# Fitting a minibinder to a Micrococcales dimethyladenosine transferase

A tryptophan on a short, hydrophobic helix is the most distinctive residue of this site on dimethyladenosine transferase from Micrococcales. Leucines and an isoleucine continue the helix surface, and aromatic residues line the neighbouring strands. Every structure below was computed, and every change in binding is a prediction rather than a measurement.

Target sequence: MTSPTPAPAGPTCVARQIVVDAAPTEVFALLANPHRHHEVDGSGTVKQDVIGPRRLAEGDRFRVSMRMLGIPYAITSTVTRLEDDRAIEWRHPGGHRWRWEFEPTGDGRTRVTETFDHTDSPSWLMRLIKAPERNAEGIEKSLARLQRLFADR

Starting minibinder, 82 residues: SKVEELLFKITKLIERGLQEGNFDKAHKEIEALTKKKTGMSFDEYIKKVAGDPEYKYAYAVFIAAVANLMGFPVSVQDLLNQ

Predicted structure:
């Protein structure tokens, strides 16, 4: 088991990567199904109701319900990039994107990179909530949980 | 309190900006409201509130609400422990 490490990222991105004991097709299949995202949710905060396809395609939308401080909230994301076994990206209505990239290591495992990309989000709001810093921690937790999920099988 | 009321109104303006996809308009409205109510820019006001122990909880609730509207699961508890 290894810890997540920084990955190369542009100035409006936060990225971390980890090696997972599974082939790219297996890891991709988990992330391509939004009904399974709770298995790797690094926050641990929500019981979720998901509406959407069980296998995402580019342009698809999916809705995740959550509750925060007694307030119900639902987020509808749009898949903006999908490359079978290589990449999935979706966009929040606020403009920021979540990107997952899967690279074979050559020994049957996968290097998984998770990126929070706030290029298209209002910088004043991202600064207000310290989104880059807060999401770095969440990304690291999600990646560690993903690694554990495949190690424990 | 007057702080809680202003922070709530700011949260509603952010929510509207999300719904309309127009954060530039929301930012301008927030600056105008904050200047009218406090005489300060938004950044000046938020720094003052963030640094004031009397408003620690109100600030934490505000940041958590805005973060959750933007899809970041931030808890009030974690913010209070900063």
């Amino acid at each position: 088991m290894t810890s997540p490490t920084p990955a190369p990222a542009g100035p409006t991105c936060v990225a971390r990567q980890i090696v997972v004991d599974a082939a790219p097709t297996e890891v991709f299949a988990l992330l391509a199904n939004p009904h399974r995202h709770h298995e790797v949710d690094g926050s641990g905060t929500v019981k979720q109701d998901v509406i959407g396809p069980r296998r995402l395609a580019e342009g698809d939308r999916f809705r995740v319900s959550m509750r925060m401080l007694g307030i119900p909230y639902a987020i509808t994301s749009t898949v903006t990039r999908l490359e079978d076994d290589r990449a999935i990206e979706w966009r929040h209505p606020g403009g920021h994107r979540w990107r997952w990239e899967f690279e074979p290591t050559g020994d049957g495992r996968t290097r998984v990179t998770e990126t929070f990309d706030h290029t298209d989000s209002p910088s004043w709001l991202m600064r207000l909530i310290k989104a880059p810093e807060r999401n770095a921690e969440g990304i690291e937790k999600s990646l560690a949980r993903l690694q554990r999920l495949f190690a424990d099988r | 309190s007057k702080v809680e009321e202003l922070l709530f109104k700011i949260t509603k303006l952010i929510e509207r900006g999300l719904q309309e996809g127009n954060f530039d308009k929301a930012h301008k409205e927030i600056e105008a409201l904050t200047k009218k109510k406090t005489g300060m820019s938004f950044d000046e006001y938020i720094k003052k509130v963030a640094g004031d122990p009397e408003y620690k909880y109100a600030y934490a609730v505000f940041i958590a609400a805005v973060a959750n509207l933007m899809g970041f699961p931030v808890s009030v508890q974690d913010l209070l422990n900063q």

In the starting model, side chains from the binder's first four helices gathered around target W124, L125, L128 and I129. At the end of helix 4, the backbone of binder M70 hydrogen-bonded to target H92 and H96. Just beyond it, binder F72 lay among target H96, W98, F116, I129, A131 and N135. Each candidate was compared with the parent sequence, meaning the best design up to that point.

## H27F

Binder H27, in helix 2, rested against target W124. With phenylalanine in its place, the candidate ranked about level with the parent sequence and was not adopted.

F27 still met W124, suggesting that either flat ring could serve. Contacts appeared between helix 1 and target I71, P72 and Y73, while helix 3 lost some packing on W124 and L128.

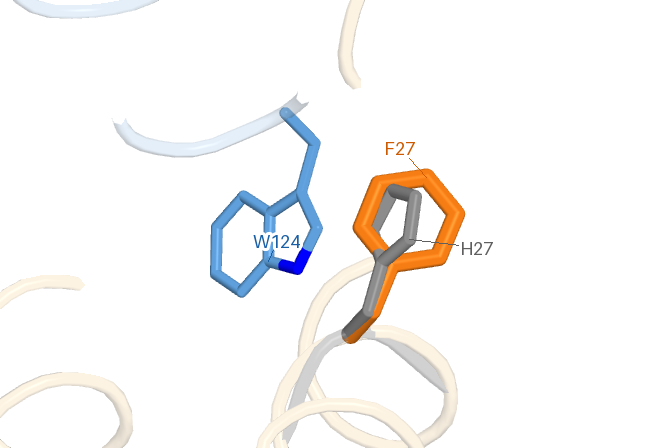
H27F beside target W124, with the old binder laid onto the new pose, the old side chain gray, the new one orange and the target blue. Throughout, dashed lines are the polar contacts of just the one model drawn; the discussion ignores those that don't recur across predictions.

## L69S

Binder L69, in helix 4, packed against target Y73. The modelled interface improved with serine there, and this candidate became the parent sequence.

S69 only grazed Y73, binder M70 lost its contacts with target H96, and binder F72 lost target W98. These losses do not explain the gain, though a smaller side chain may have eased crowding against the strand.

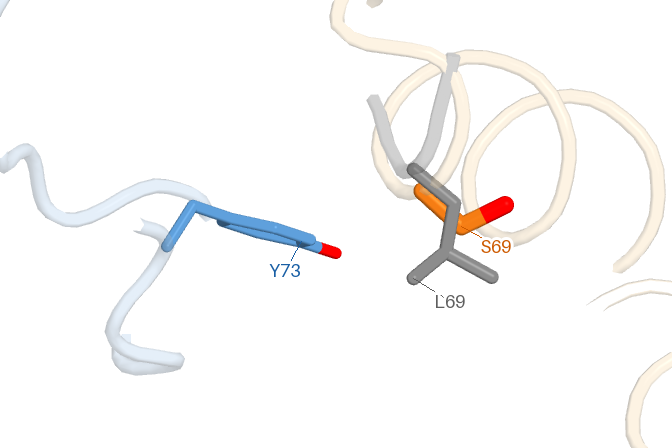
L69S next to target Y73.

## F23M

In the new parent sequence, F23 in helix 2 touched target P122, W124 and L125. Its replacement by methionine was predicted to be harmful, so phenylalanine stayed.

M23 kept P122 and W124, but both it and binder I14 lost L125. A flexible chain probably filled this corner less well than a broad ring, and added backbone hydrogen bonds to target H92 and H96 did not compensate.

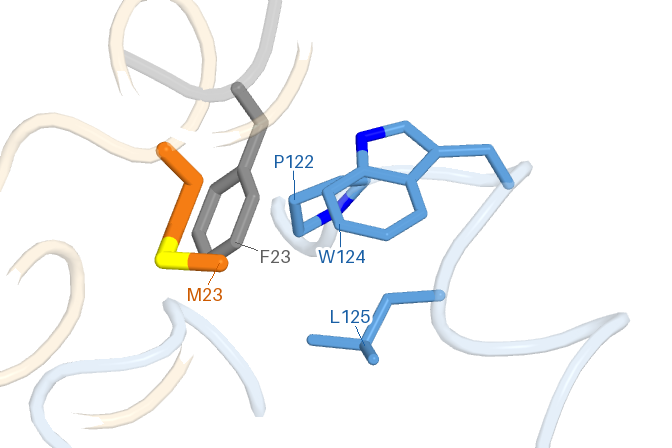
F23M with target P122, W124 and L125.

## I14H+L18S+M70E+Q82F

In helix 1, I14 contacted target W124 and L125, and L18 contacted target P93. Binder M70 lay against target L125 and I129, while the terminal Q82 brushed target R134. Replacing all four produced a candidate that ranked far lower and was dropped.

No reliable binding arrangement emerged, so new contacts could not be read. Making three hydrophobic contact residues polar was a plausible cause, but this candidate could not apportion the blame.

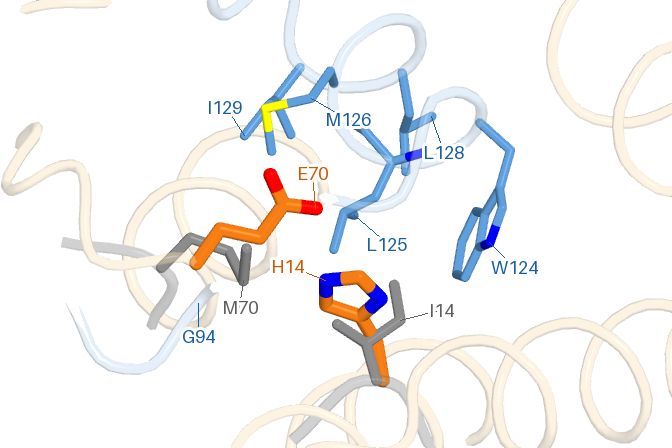
M70E and I14H, laid onto the earlier design's pose, with target G94, W124, L125, M126, L128 and I129.

## M70E

Here glutamate alone replaced M70, the helix 4 residue lying on target L125 and I129. The calculation strongly disfavored the change, and the parent sequence stood.

E70 still reached both residues, and its backbone hydrogen-bonded to target H92 and H96. The likely cost was stripping water from a carboxylate to place it among hydrocarbon side chains. This replacement could have sufficed to sink the previous candidate, although that did not clear the other three.

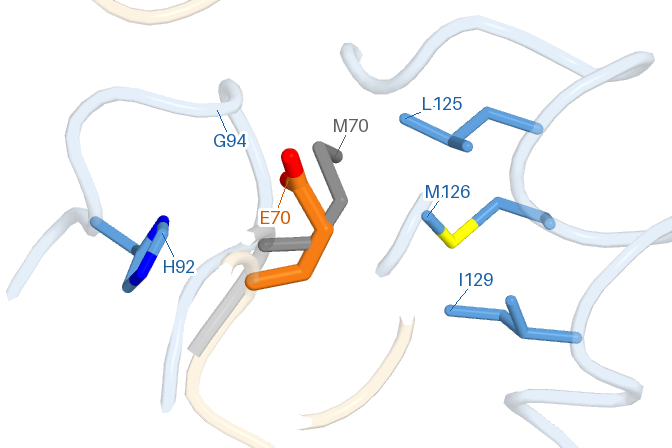
M70E among target H92, G94, L125, M126 and I129.

## I14L

Binder I14, which met target W124 and L125 from helix 1, was exchanged for its isomer leucine. The modelled interface deteriorated sharply, and isoleucine was retained.

L14 held W124 but lost L125, and binder F23 came off W124. Since size and hydrophobicity hardly changed, the fit probably depended on where the side chain branched.

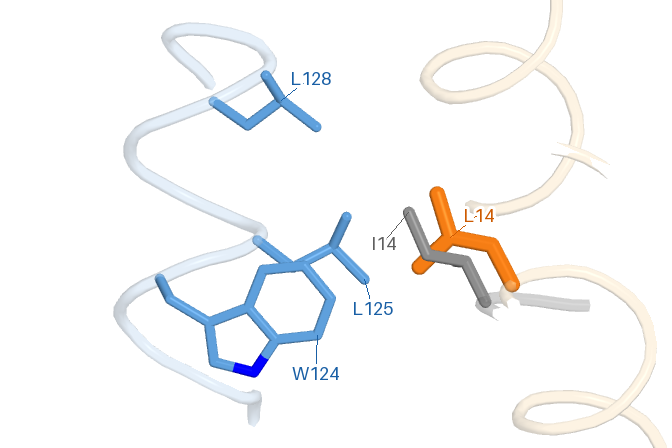
I14L with target W124, L125 and L128.

## V74Q

V74, in the loop after helix 4, made only glancing contact with target R134. Glutamine was predicted to be harmless but no improvement, and was not carried forward.

Q74 skimmed target M68 and R134. A position so lightly engaged could presumably leave a polar group in water at little cost.

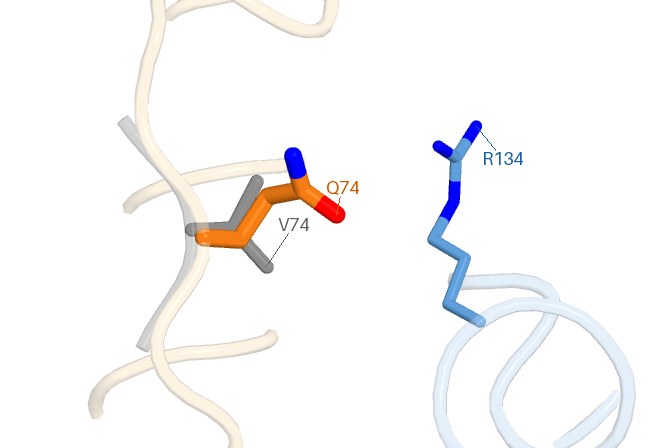
V74Q near target R134.

## H27Y+A65R+V66A+Q82D

Binder H27 packed against target W124, and V66 in helix 4 against target I129. Binder A65 and Q82 lay at the fringes of target Y73 and R134, respectively. Together the four replacements ranked higher, and all entered the parent sequence.

Y27 stayed on W124, while A66 drew back to a light touch on I129. R65 grazed target I71 and Y73, and D82 grazed R134. Binder F72 gained target W98 and M126, and binder M70 regained its backbone bond to H96, though some packing on L128 and I129 was lost. A larger ring at 27 or more room at 66 may have helped, but no single replacement could be credited.

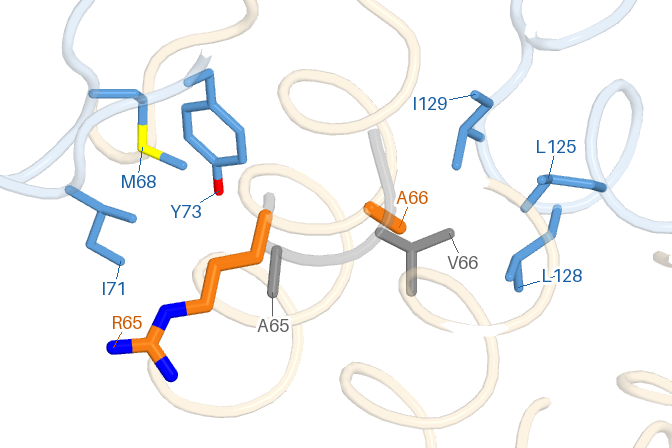
V66A and A65R with target M68, I71, Y73, L125, L128 and I129.

## F42L

From helix 3, F42 leaned on target L128. Leucine left the ranking essentially unchanged, so the parent sequence kept phenylalanine.

L42 contacted target W124 instead, and binder I46 picked up L128 as binder I63 let go of it. Neighbouring hydrophobic residues seemed able to share the coverage of this patch.

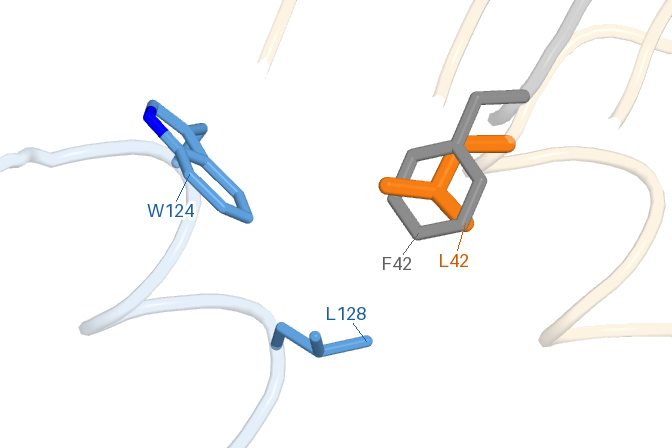
F42L beside target W124 and L128.

## Y27G+I30L+R65E+A67T

Y27 and I30 in helix 2 both contacted target W124. In helix 4, R65 brushed target I71 and Y73, and A67 sat on target I129. This set of replacements was expected to hurt binding and was set aside.

L30 and T67 kept their predecessors' partners, but G27 scarcely reached W124 and E65 had no lasting contact. Binder F23 also lost W124. Uncovering the tryptophan was a reasonable explanation, though the replacements were not separated.

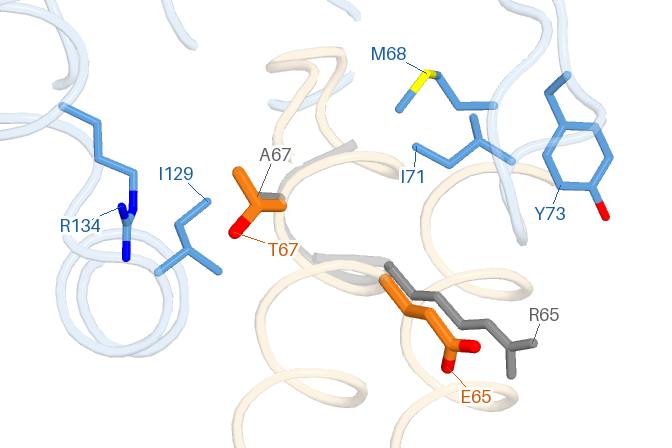
A67T and R65E with target M68, I71, Y73, I129 and R134.

## F42P+Y59F+G71N+L79M

Binder F42 packed against target L128, whereas Y59 in helix 4 had no consistent partner. The binder's loop residue G71 lightly touched target H92 and I75, as L79 in helix 5 did target R134. The combination ranked far below the parent sequence and was discarded.

P42 met target W124, F59 met L128, N71 met M66, and M79 stayed at the edge of R134. Binder I14 lost both W124 and L125. Proline may have distorted helix 3, or the loop may have needed glycine's flexibility; neither idea was tested alone.

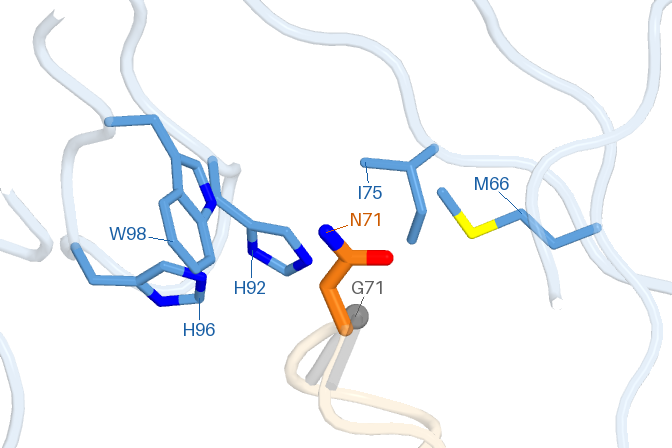
G71N among target M66, I75, H92, H96 and W98.

## I30V+F62Y+I63D+A67E

All four original residues faced the target helix: I30 touched W124, F62 and I63 touched L128, and A67 touched I129. The replacements were predicted to be very harmful, and none was kept.

The binder shifted, with D63 and E67 forming salt bridges to target R134 and Y62 hydrogen-bonding to the backbone of L128. V30 lost steady contact, and binder I14 and L18 left their partners. The new polar bonds apparently could not repay the loss of hydrophobic packing.

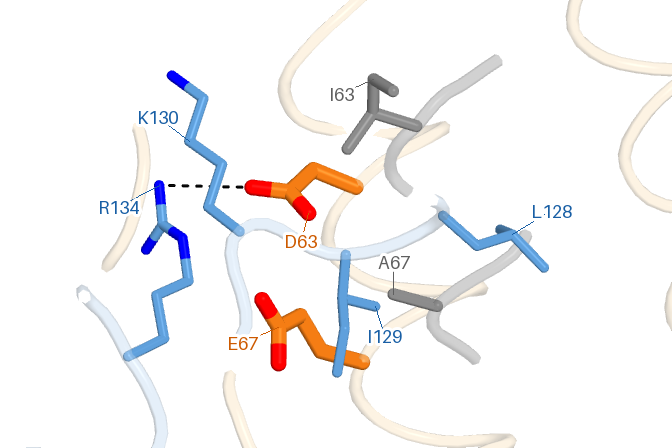
A67E and I63D with target L128, I129, K130 and R134.

## F62Q

F62 in helix 4, one of the residues covering target L128, was changed to glutamine. This candidate ranked lower and did not displace the parent sequence.

Q62 found no stable partner. Binder F42 also lost L128, and binder F23 lost target W124 and L125, suggesting that the ring at 62 had supported the surrounding hydrophobic cluster as well as making its own contact.

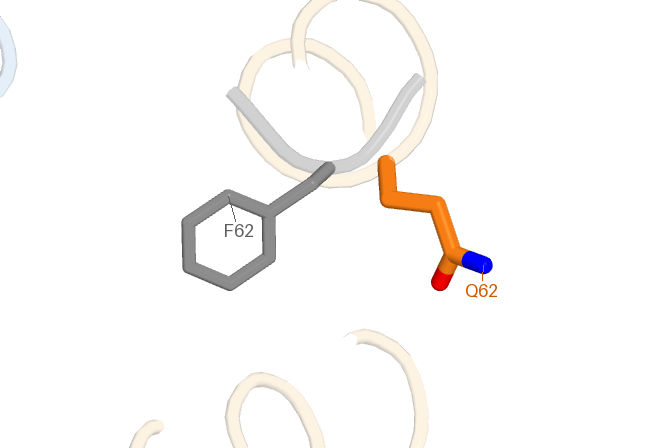
F62Q, with the old binder laid onto the new pose and no target residue close enough to draw.

## I30Y

Tyrosine replaced I30, which lay against target W124 from helix 2. A large deterioration of the modelled interface followed, so I30 remained.

Y30 both packed against W124 and hydrogen-bonded to it, but the binder moved. Binder D43 gained a salt bridge to target R127, while I14 lost target L125 and F23 lost target P122 and W124. The bulkier side chain probably could not fit without dislodging its neighbours.

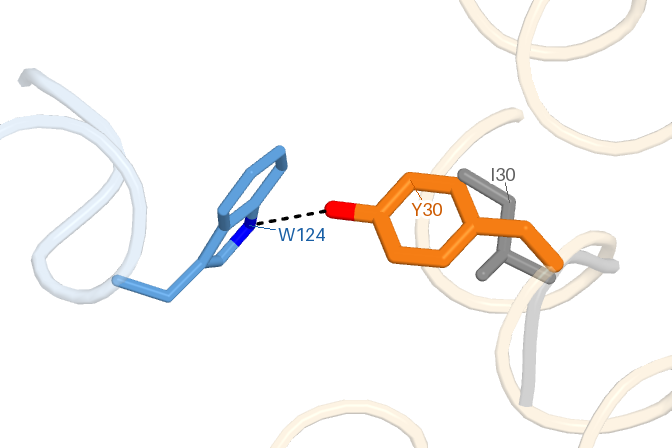
I30Y beside target W124, with the old binder laid onto the new pose.

## R65Q

Binder R65 in helix 4 only skimmed target I71 and Y73. The calculation was largely indifferent to glutamine here, and arginine stayed.

Q65 kept a faint contact with Y73, and binder V76 lost target L69. The positive charge therefore seemed unlikely to have driven the gain when R65 first arrived.

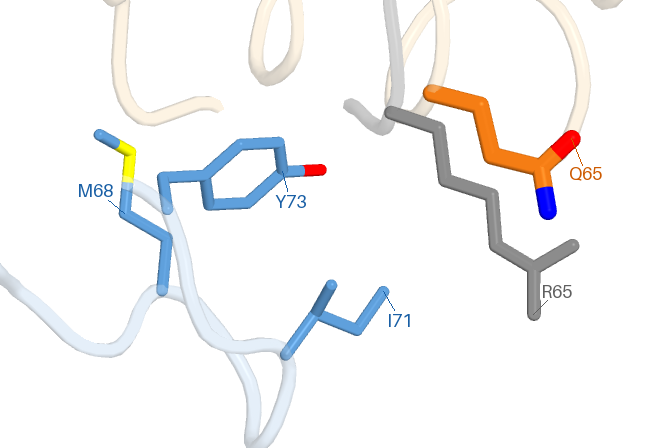
R65Q near target M68, I71 and Y73.

## Y27M

The ring of binder Y27, resting on target W124, gave way to methionine. The replacement was disfavored by the calculation and left behind.

M27 still touched W124 and nothing else changed, so the contacts alone did not explain the result. Because histidine, phenylalanine and tyrosine had all been accommodated here, a flat ring probably suited the tryptophan better than a flexible chain.

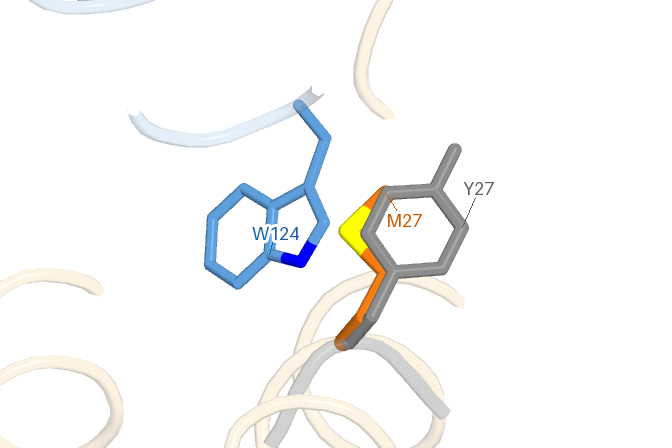
Y27M against target W124.

## A67S

A67 in helix 4 sat against target I129. Adding a hydroxyl to make serine was predicted to be helpful, and S67 joined the parent sequence.

S67 kept the I129 contact, and binder I46 regained target L128. No new hydrogen bond appeared to explain the gain. A subtle repacking was possible; the larger threonine and glutamate had been tried only alongside other replacements.

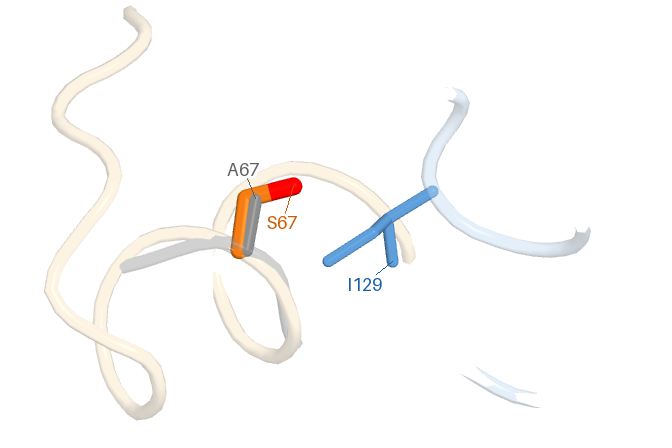
A67S next to target I129.

## I63F

Binder I63, also in helix 4, contacted target L128. With phenylalanine, the candidate ranked about the same as the parent sequence, which was retained.

F63 packed against target I129 and R134 instead, and R134 gained hydrogen bonds from binder S67 and the backbone of binder F72. These additions may simply have balanced the loss at L128.

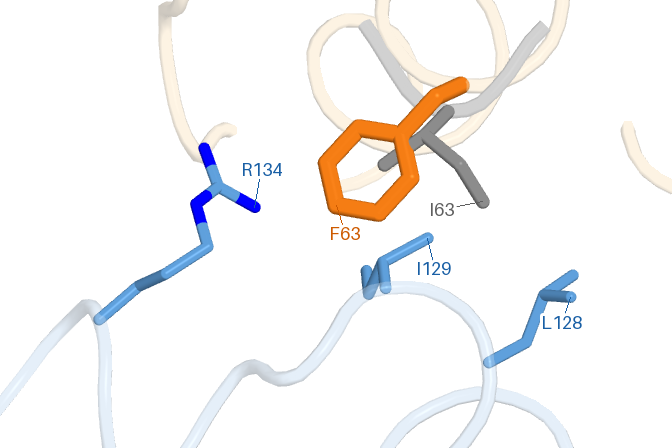
I63F with target L128, I129 and R134.

## The design with H27Y+A65R+V66A+A67S+L69S+Q82D

The best design was the A67S candidate: SKVEELLFKITKLIERGLQEGNFDKAYKEIEALTKKKTGMSFDEYIKKVAGDPEYKYAYAVFIARASNSMGFPVSVQDLLND

It ranked far higher than the start, and its interface was predicted with confidence. In its final model, binder R65 packed against target I71, S69 against target Y73, and D82 formed a salt bridge with target R134.

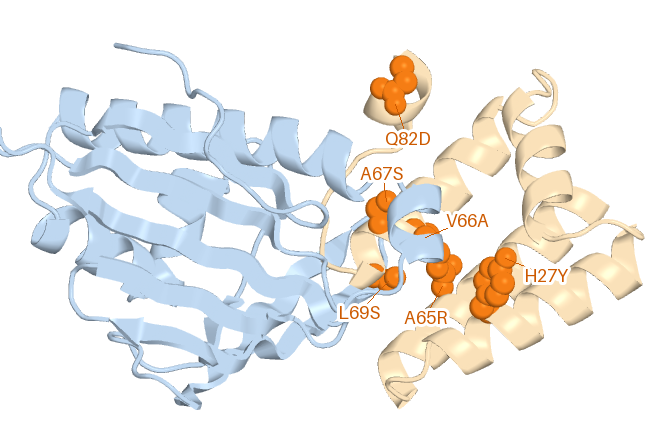
The final complex, with the target pale blue, the binder pale orange and side chains that differ from the start as orange spheres.

## What this target wants from a binder

The predictions favored closely fitted hydrophobic cover for target W124, L125, L128 and I129. Around W124 and L125, that meant isoleucine at binder positions 14 and 30 and aromatic rings at 23 and 27. Farther along, phenylalanine was preferred to glutamine at 62, and methionine strongly to glutamate at 70. Binder F72 occupied the aromatic patch on the target's strands, but was never varied.

Small side chains were favored near the end of helix 4: serine at 67 and 69, each tested alone, and alanine at 66 as part of a group. Binder positions 42, 63, 65 and 74 each tolerated a single replacement.

The calculations argued against burying a charge at 70, changing the branching at 14, adding a bulky ring at 30, or removing the rings at 23, 27 and 62. New hydrogen bonds and salt bridges did not rescue candidates whose hydrophobic fit to the target helix had been disturbed.